Researcher: The target is a signal transduction histidine kinase from Cereibacter, possibly a single domain of it: MEQTQENRTRVLVVDDQYLIAMDLVCMLEQLGYSPVGPAASVAEALATLARDGADLALLDETLAGESALPVAMRLQEQGIPFVVVSGHVRSISGNPLLQAARRLEKPLTNKRLAETLMLLRDARK

The starting binder is a nanobody: DVQLQASGGGSVQAGGSLRLSCVASQNIFENNMAGWYRQVPGSQRERVALIWREQINYAGSVEGRFTISRDNAKNSIYLQMNNLKPEDSAVYYCRALVGRSYWGQGTQVTVSS

How does it sit on the target?

Modeller: Every structure and binding effect here is a prediction, not an experimental finding. Numbering runs sequentially along each chain, without an antibody scheme.

The binder covers a largely hydrophobic patch. Its CDR2 residue W52 lies against target Y18, A21, M22, P38 and A40, while M33 in CDR1 and L97 in CDR3 both meet target V25 and P38. Binder R53 and R95 form salt bridges with target E44 and E29, respectively, and binder G99 makes a backbone-to-backbone hydrogen bond with target G37.

Researcher: Is G99->Q an upgrade?

Modeller: No, it is predicted to be a large downgrade. Glycine in this CDR3 position bonds to target G37, but with glutamine no reliable complex emerges. The new side chain may obstruct the close approach of the backbones. The starting design remains the parent, the one each round builds on until it is beaten.

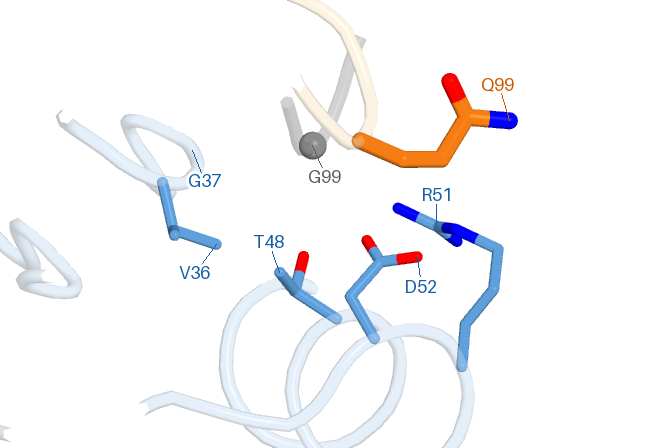
G99->Q near target V36, G37 and R51, with the old side chain gray, the new one orange and target residues blue. Here and below, any dashes link polar atoms that lie close in one sampled model; the text counts only contacts that most of the models share.

Researcher: What happens to binding in the Q55->H/I56->V variant?

Modeller: It is predicted to stay put. In CDR2, histidine rests on target Y18 as glutamine does. Binder I56 only grazes target M22, and valine only grazes L19 and M22. The interface changes little, and the parent stays.

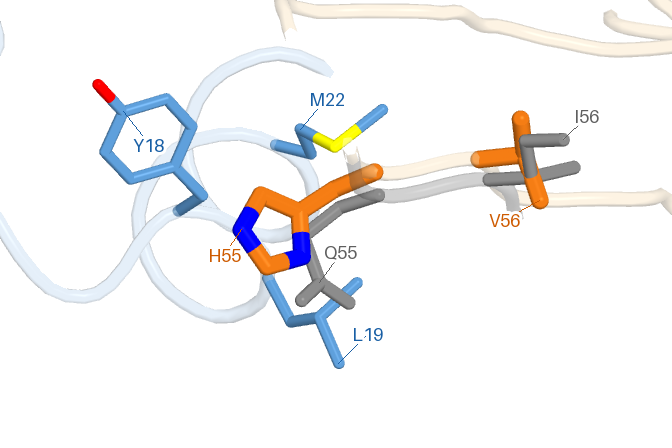
Q55->H/I56->V beside target Y18, L19 and M22.

Researcher: With Q55->F/R100->V, would the binder hold the target more firmly?

Modeller: Yes, more firmly in the prediction. Phenylalanine keeps the contact with target Y18 and adds L19, plausibly because an aromatic ring suits this hydrophobic helix face better than an amide. In CDR3, R100 just brushes target D52, and valine brushes P35 and D52. Neither substitution can be credited alone, and both enter the new parent.

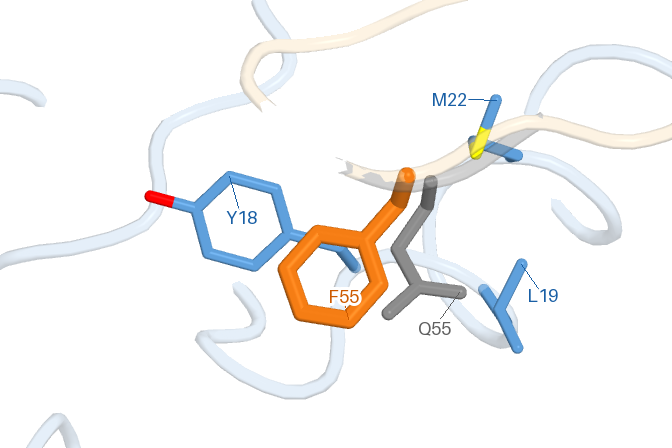
Q55->F beside target Y18, L19 and M22.

Researcher: Would you expect W52->V/F55->M to help the binder engage the target?

Modeller: No, it is expected to hinder engagement. Valine keeps the tryptophan's contacts with target Y18 and M22 but loses A21, P38 and A40. Methionine only skims target Y18 and M22, where phenylalanine lies against Y18 and L19. Binder R53 also loses its salt bridge, and binder L97 its contact with target G37. Removing both rings probably leaves the patch poorly covered, so the parent stands.

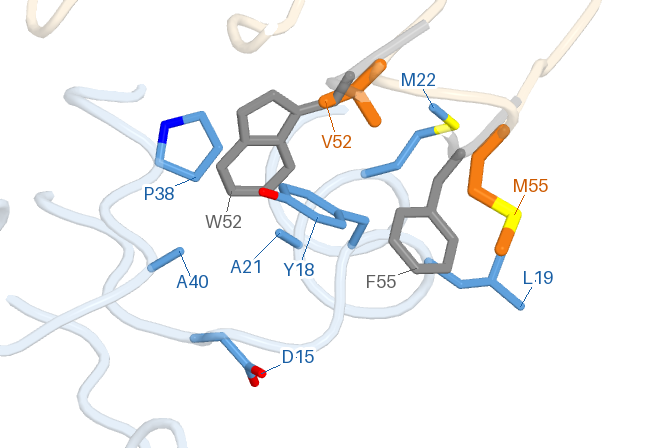
W52->V/F55->M with target Y18, L19, A21, M22, P38 and A40.

Researcher: Does G99->D reduce the binder's affinity?

Modeller: Yes, predicted affinity falls sharply. The backbone bond to target G37 disappears. Aspartate reaches target R51 but also sits near the negatively charged target D52, so repulsion may add to the cost of the lost bond.

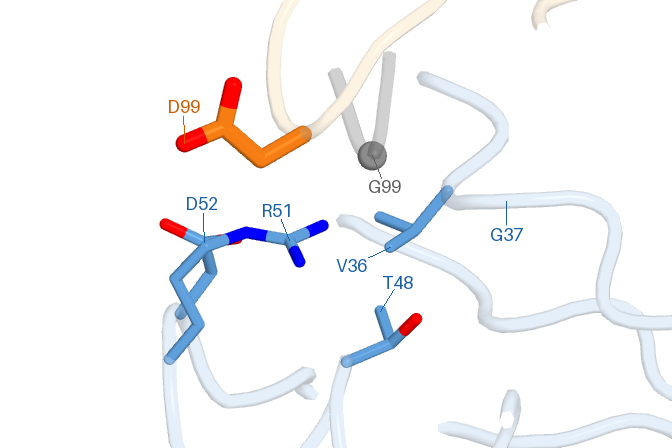
G99->D near target G37, R51 and D52.

Researcher: Does R53->N/G99->E tend to improve or spoil binding?

Modeller: It spoils predicted binding severely, leaving no dependable pose. In the parent, CDR2 residue R53 lies against target Y18, hydrogen-bonds to it and pairs with target E44. Asparagine is shorter and uncharged. Given the earlier rounds, though, replacing binder G99 could be enough to explain the drop.

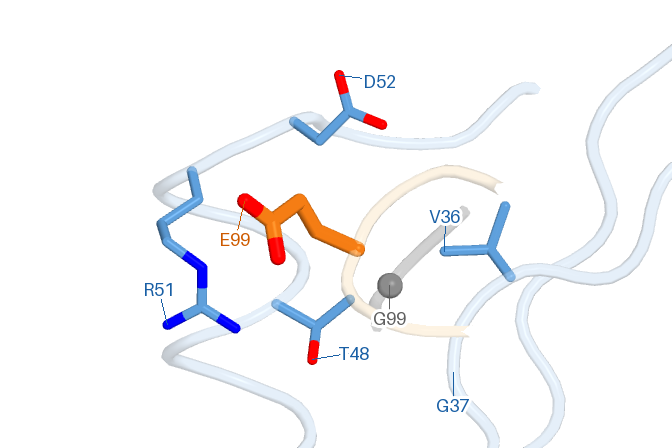
G99->E near target G37, T48, R51 and D52.

Researcher: Is L50->I an upgrade?

Modeller: No, more of a sidegrade as modelled. Both isomers contact target M22 from CDR2, suggesting that either branching pattern supplies adequate hydrophobic surface. The parent keeps leucine.

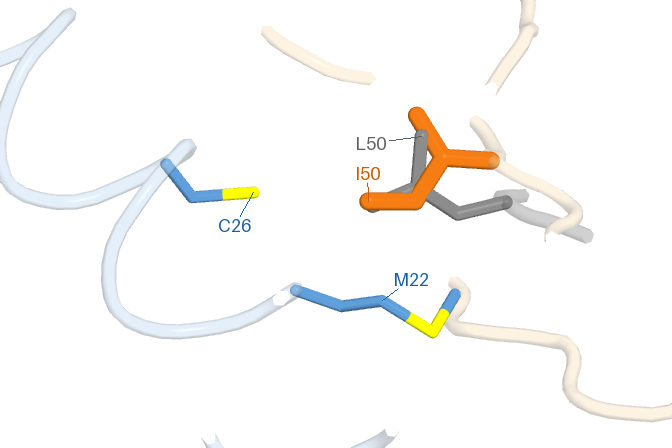
L50->I beside target M22 and C26.

Researcher: What happens to binding with W52->Y/L97->V?

Modeller: It is predicted to go down. Tyrosine retains target Y18, M22 and P38 but misses A21 and A40. Leucine fits against target V25, P35, G37 and P38, whereas valine loses V25 and scarcely reaches the rest. The salt bridge from binder R53 also goes. Both replacements seem too small, though their effects cannot be separated.

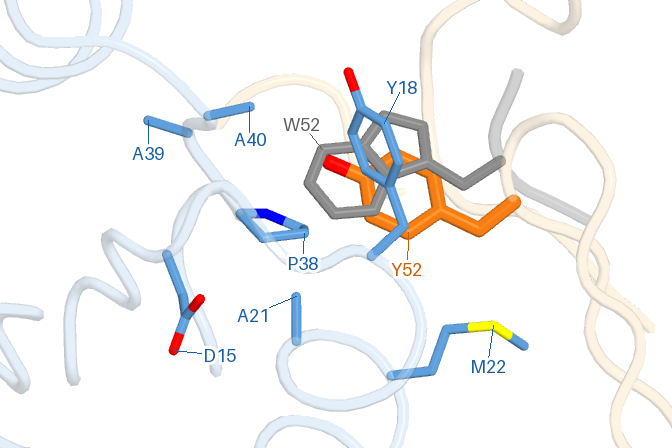
W52->Y with target Y18, A21, M22, P38 and A40.

Researcher: Would F55->I/G99->R give a firmer hold?

Modeller: No, the computed hold is far weaker. The parent's F55 covers target Y18 and L19, and its G99 bonds to target G37, but the variant cannot be placed with confidence. Losing glycine is the likelier cause, judging by earlier rounds, so this says little about isoleucine.

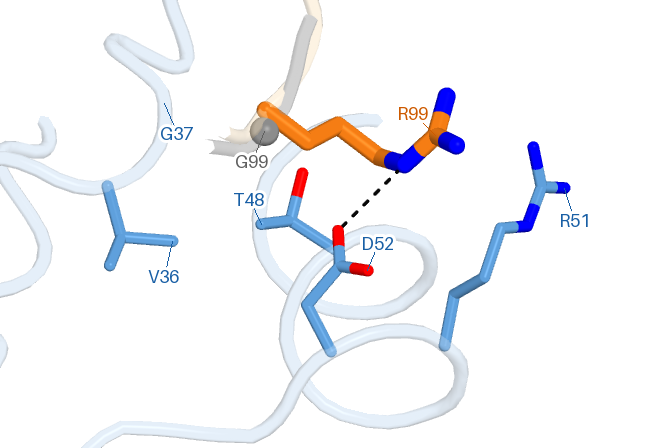
G99->R near target V36, G37, R51 and D52.

Researcher: Would you expect N57->V/R95->Y to help engagement?

Modeller: No, modelled engagement seems unaffected. In CDR2, valine meets target M22 just as asparagine does. In CDR3, tyrosine trades the salt bridge with target E29 for a hydrogen bond, and rests against target V25 and E29.

Elsewhere, binder R47 gains a salt bridge with target D23, and binder Q44 and S101 gain hydrogen bonds to the target's Q30 backbone and E29, respectively. Binder W52 loses target A40. Gains and losses may cancel, and neither substitution is kept.

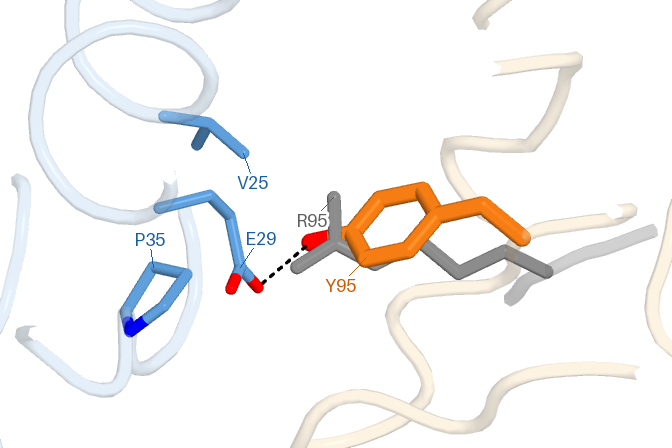
R95->Y beside target V25, E29 and P35.

Researcher: Does L97->F reduce affinity?

Modeller: No, it raises predicted affinity, and this variant becomes the parent. Phenylalanine keeps leucine's contacts with target V25 and P38 but gives up P35 and G37, and binder R53 loses its salt bridge with target E44. Those changes do not explain the gain. Perhaps the flat, larger ring fits the nonpolar valine and proline more snugly.

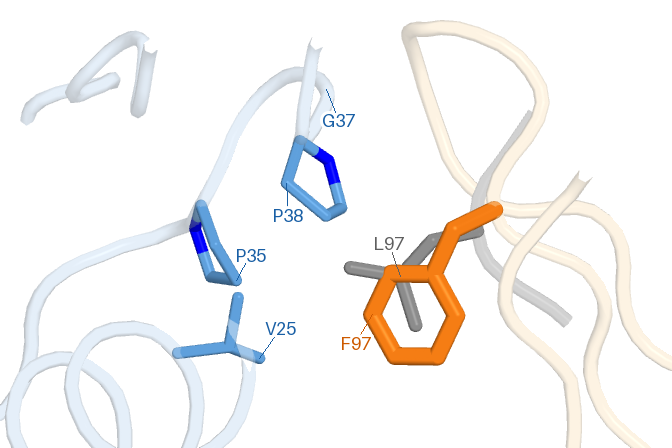
L97->F with target V25, P35, G37 and P38.

Researcher: Does G99->I improve or spoil binding?

Modeller: It is predicted to spoil it badly. No trustworthy arrangement replaces the one in which glycine bonds to target G37. Isoleucine branches close to the backbone and may prevent the loop from taking the necessary shape.

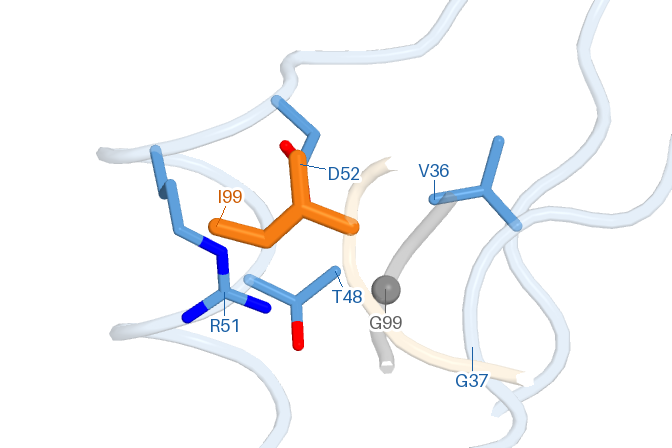
G99->I laid onto the parent's pose, near target V36, G37, R51 and D52.

Researcher: Is M33->R/G99->W an upgrade?

Modeller: No, a steep predicted downgrade, with no convincing complex. Arginine brings a charge to where methionine nestles among target M22, V25 and P38. Tryptophan adds great bulk at the backbone contact with target G37. Either could be disruptive.

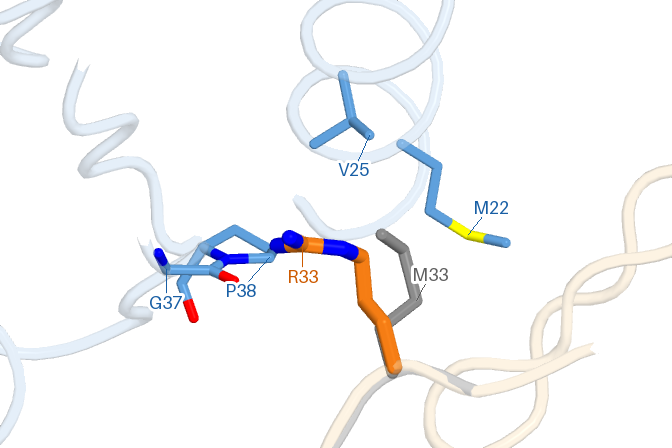
M33->R laid onto the parent's pose, beside target M22, V25 and P38.

Researcher: What happens to binding with M33->S/R95->L?

Modeller: It is expected to go down a long way, and the binder's placement becomes uncertain. Serine is probably too small and polar to replace methionine against target M22, V25 and P38, while leucine cannot form arginine's salt bridge with target E29. This round does not show which matters more.

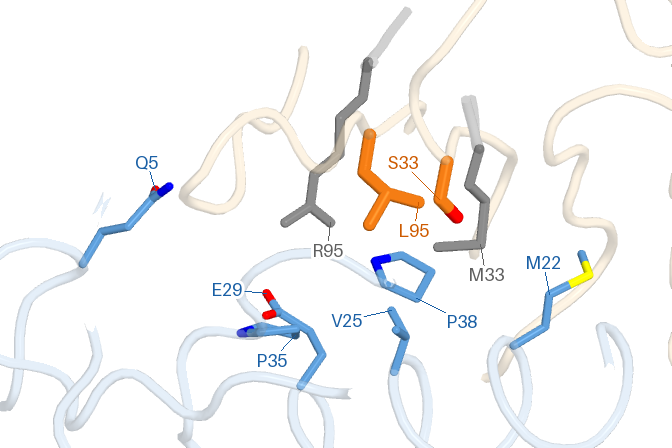
M33->S/R95->L with target M22, V25, E29 and P38.

Researcher: With I51->Y/V98->W, would the binder hold on more firmly?

Modeller: No, less firmly as modelled. Before and after, CDR2 position 51 only grazes target M22, and CDR3 position 98 only grazes target R51 and D52. Binder F97 even gains contact with target G37, so the contacts leave the decline unexplained. The larger rings might disturb the binder's own loops.

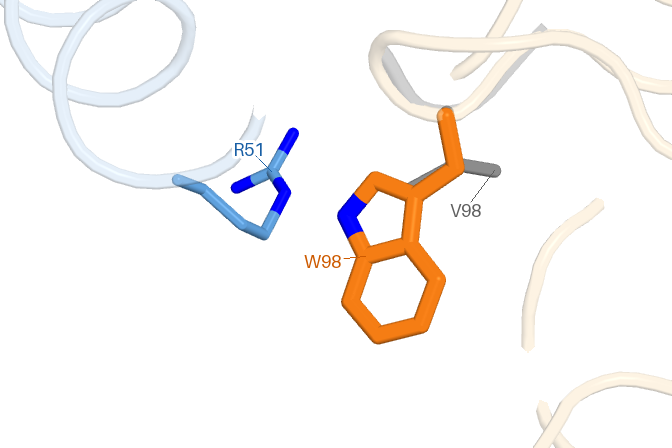
V98->W beside target R51.

Researcher: Would you expect G99->A to help engagement?

Modeller: No, it is predicted to hinder it greatly. Alanine contacts target R51 and D52, but the backbone bond to target G37 is gone, and binder V100 loses the packing against target D52 that it has in the current parent. Since one methyl group is enough, the site probably needs glycine's minimal size or its unusual backbone freedom.

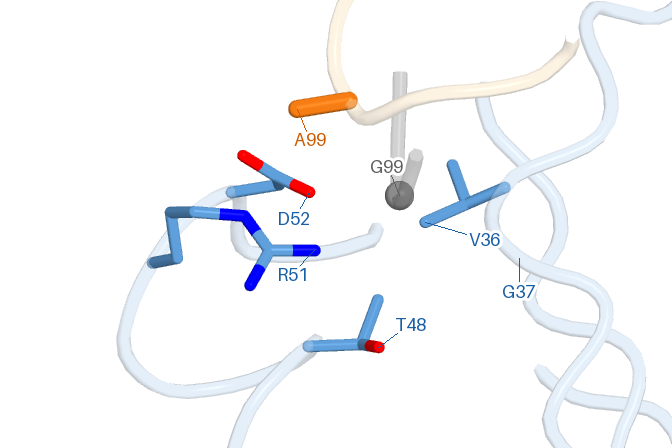
G99->A near target G37, R51 and D52.

Researcher: Does M33->H/R95->Y reduce affinity?

Modeller: Yes, computed affinity drops steeply, and there is no reliable pose to inspect. Tyrosine in place of the arginine facing target E29 is tolerated alongside N57->V, which points toward histidine, a more polar and rigid partner than methionine for target M22, V25 and P38. That remains an inference, especially as the parent now carries F97 nearby.

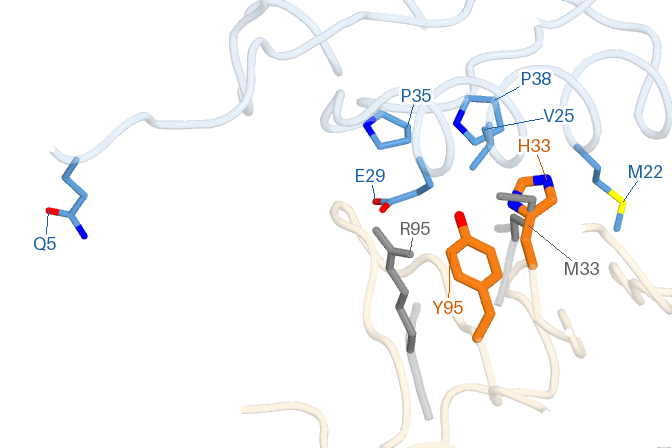
M33->H/R95->Y with target M22, V25, E29 and P38.

Researcher: Which design comes out best overall?

Modeller: The one carrying Q55->F/L97->F/R100->V, predicted to be far better than the start and to form a confidently modelled interface: DVQLQASGGGSVQAGGSLRLSCVASQNIFENNMAGWYRQVPGSQRERVALIWREFINYAGSVEGRFTISRDNAKNSIYLQMNNLKPEDSAVYYCRAFVGVSYWGQGTQVTVSS

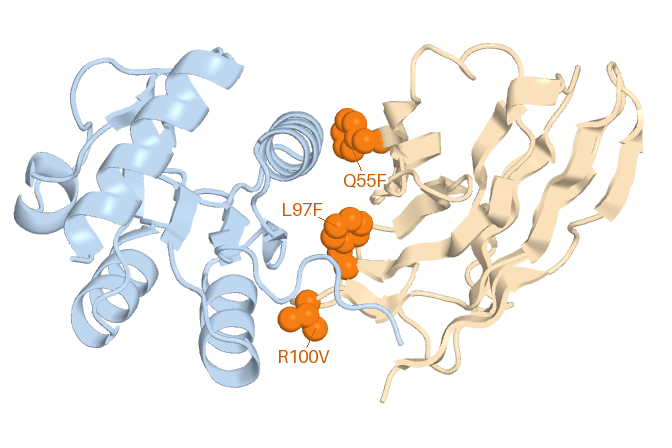
The whole final complex, with the target pale blue, the binder pale orange and the side chains changed by Q55->F/L97->F/R100->V as orange spheres.

Researcher: What does this target want from a binder?

Modeller: The predictions favor broad hydrophobic coverage of the target's helix face at Y18, L19, A21, M22 and V25, and of the adjoining loop at P38. On the binder, that means tryptophan at 52, methionine at 33 and phenylalanine at 97. Phenylalanine at 55 is favored together with valine at 100.

The clearest preference is for glycine at binder position 99, with its backbone bonded to target G37. Every variant replacing it fares far worse. Around the patch, binder R53 hydrogen-bonds to target Y18 and binder R95 pairs with target E29, where a hydrogen-bonding tyrosine may also serve. Binder position 50 accepts leucine or isoleucine.

The predictions argue against any side chain at binder position 99. On the less direct evidence of paired substitutions, they also discourage smaller residues at 52 and 97, polar or charged ones at 33, and bulky rings at 51 and 98.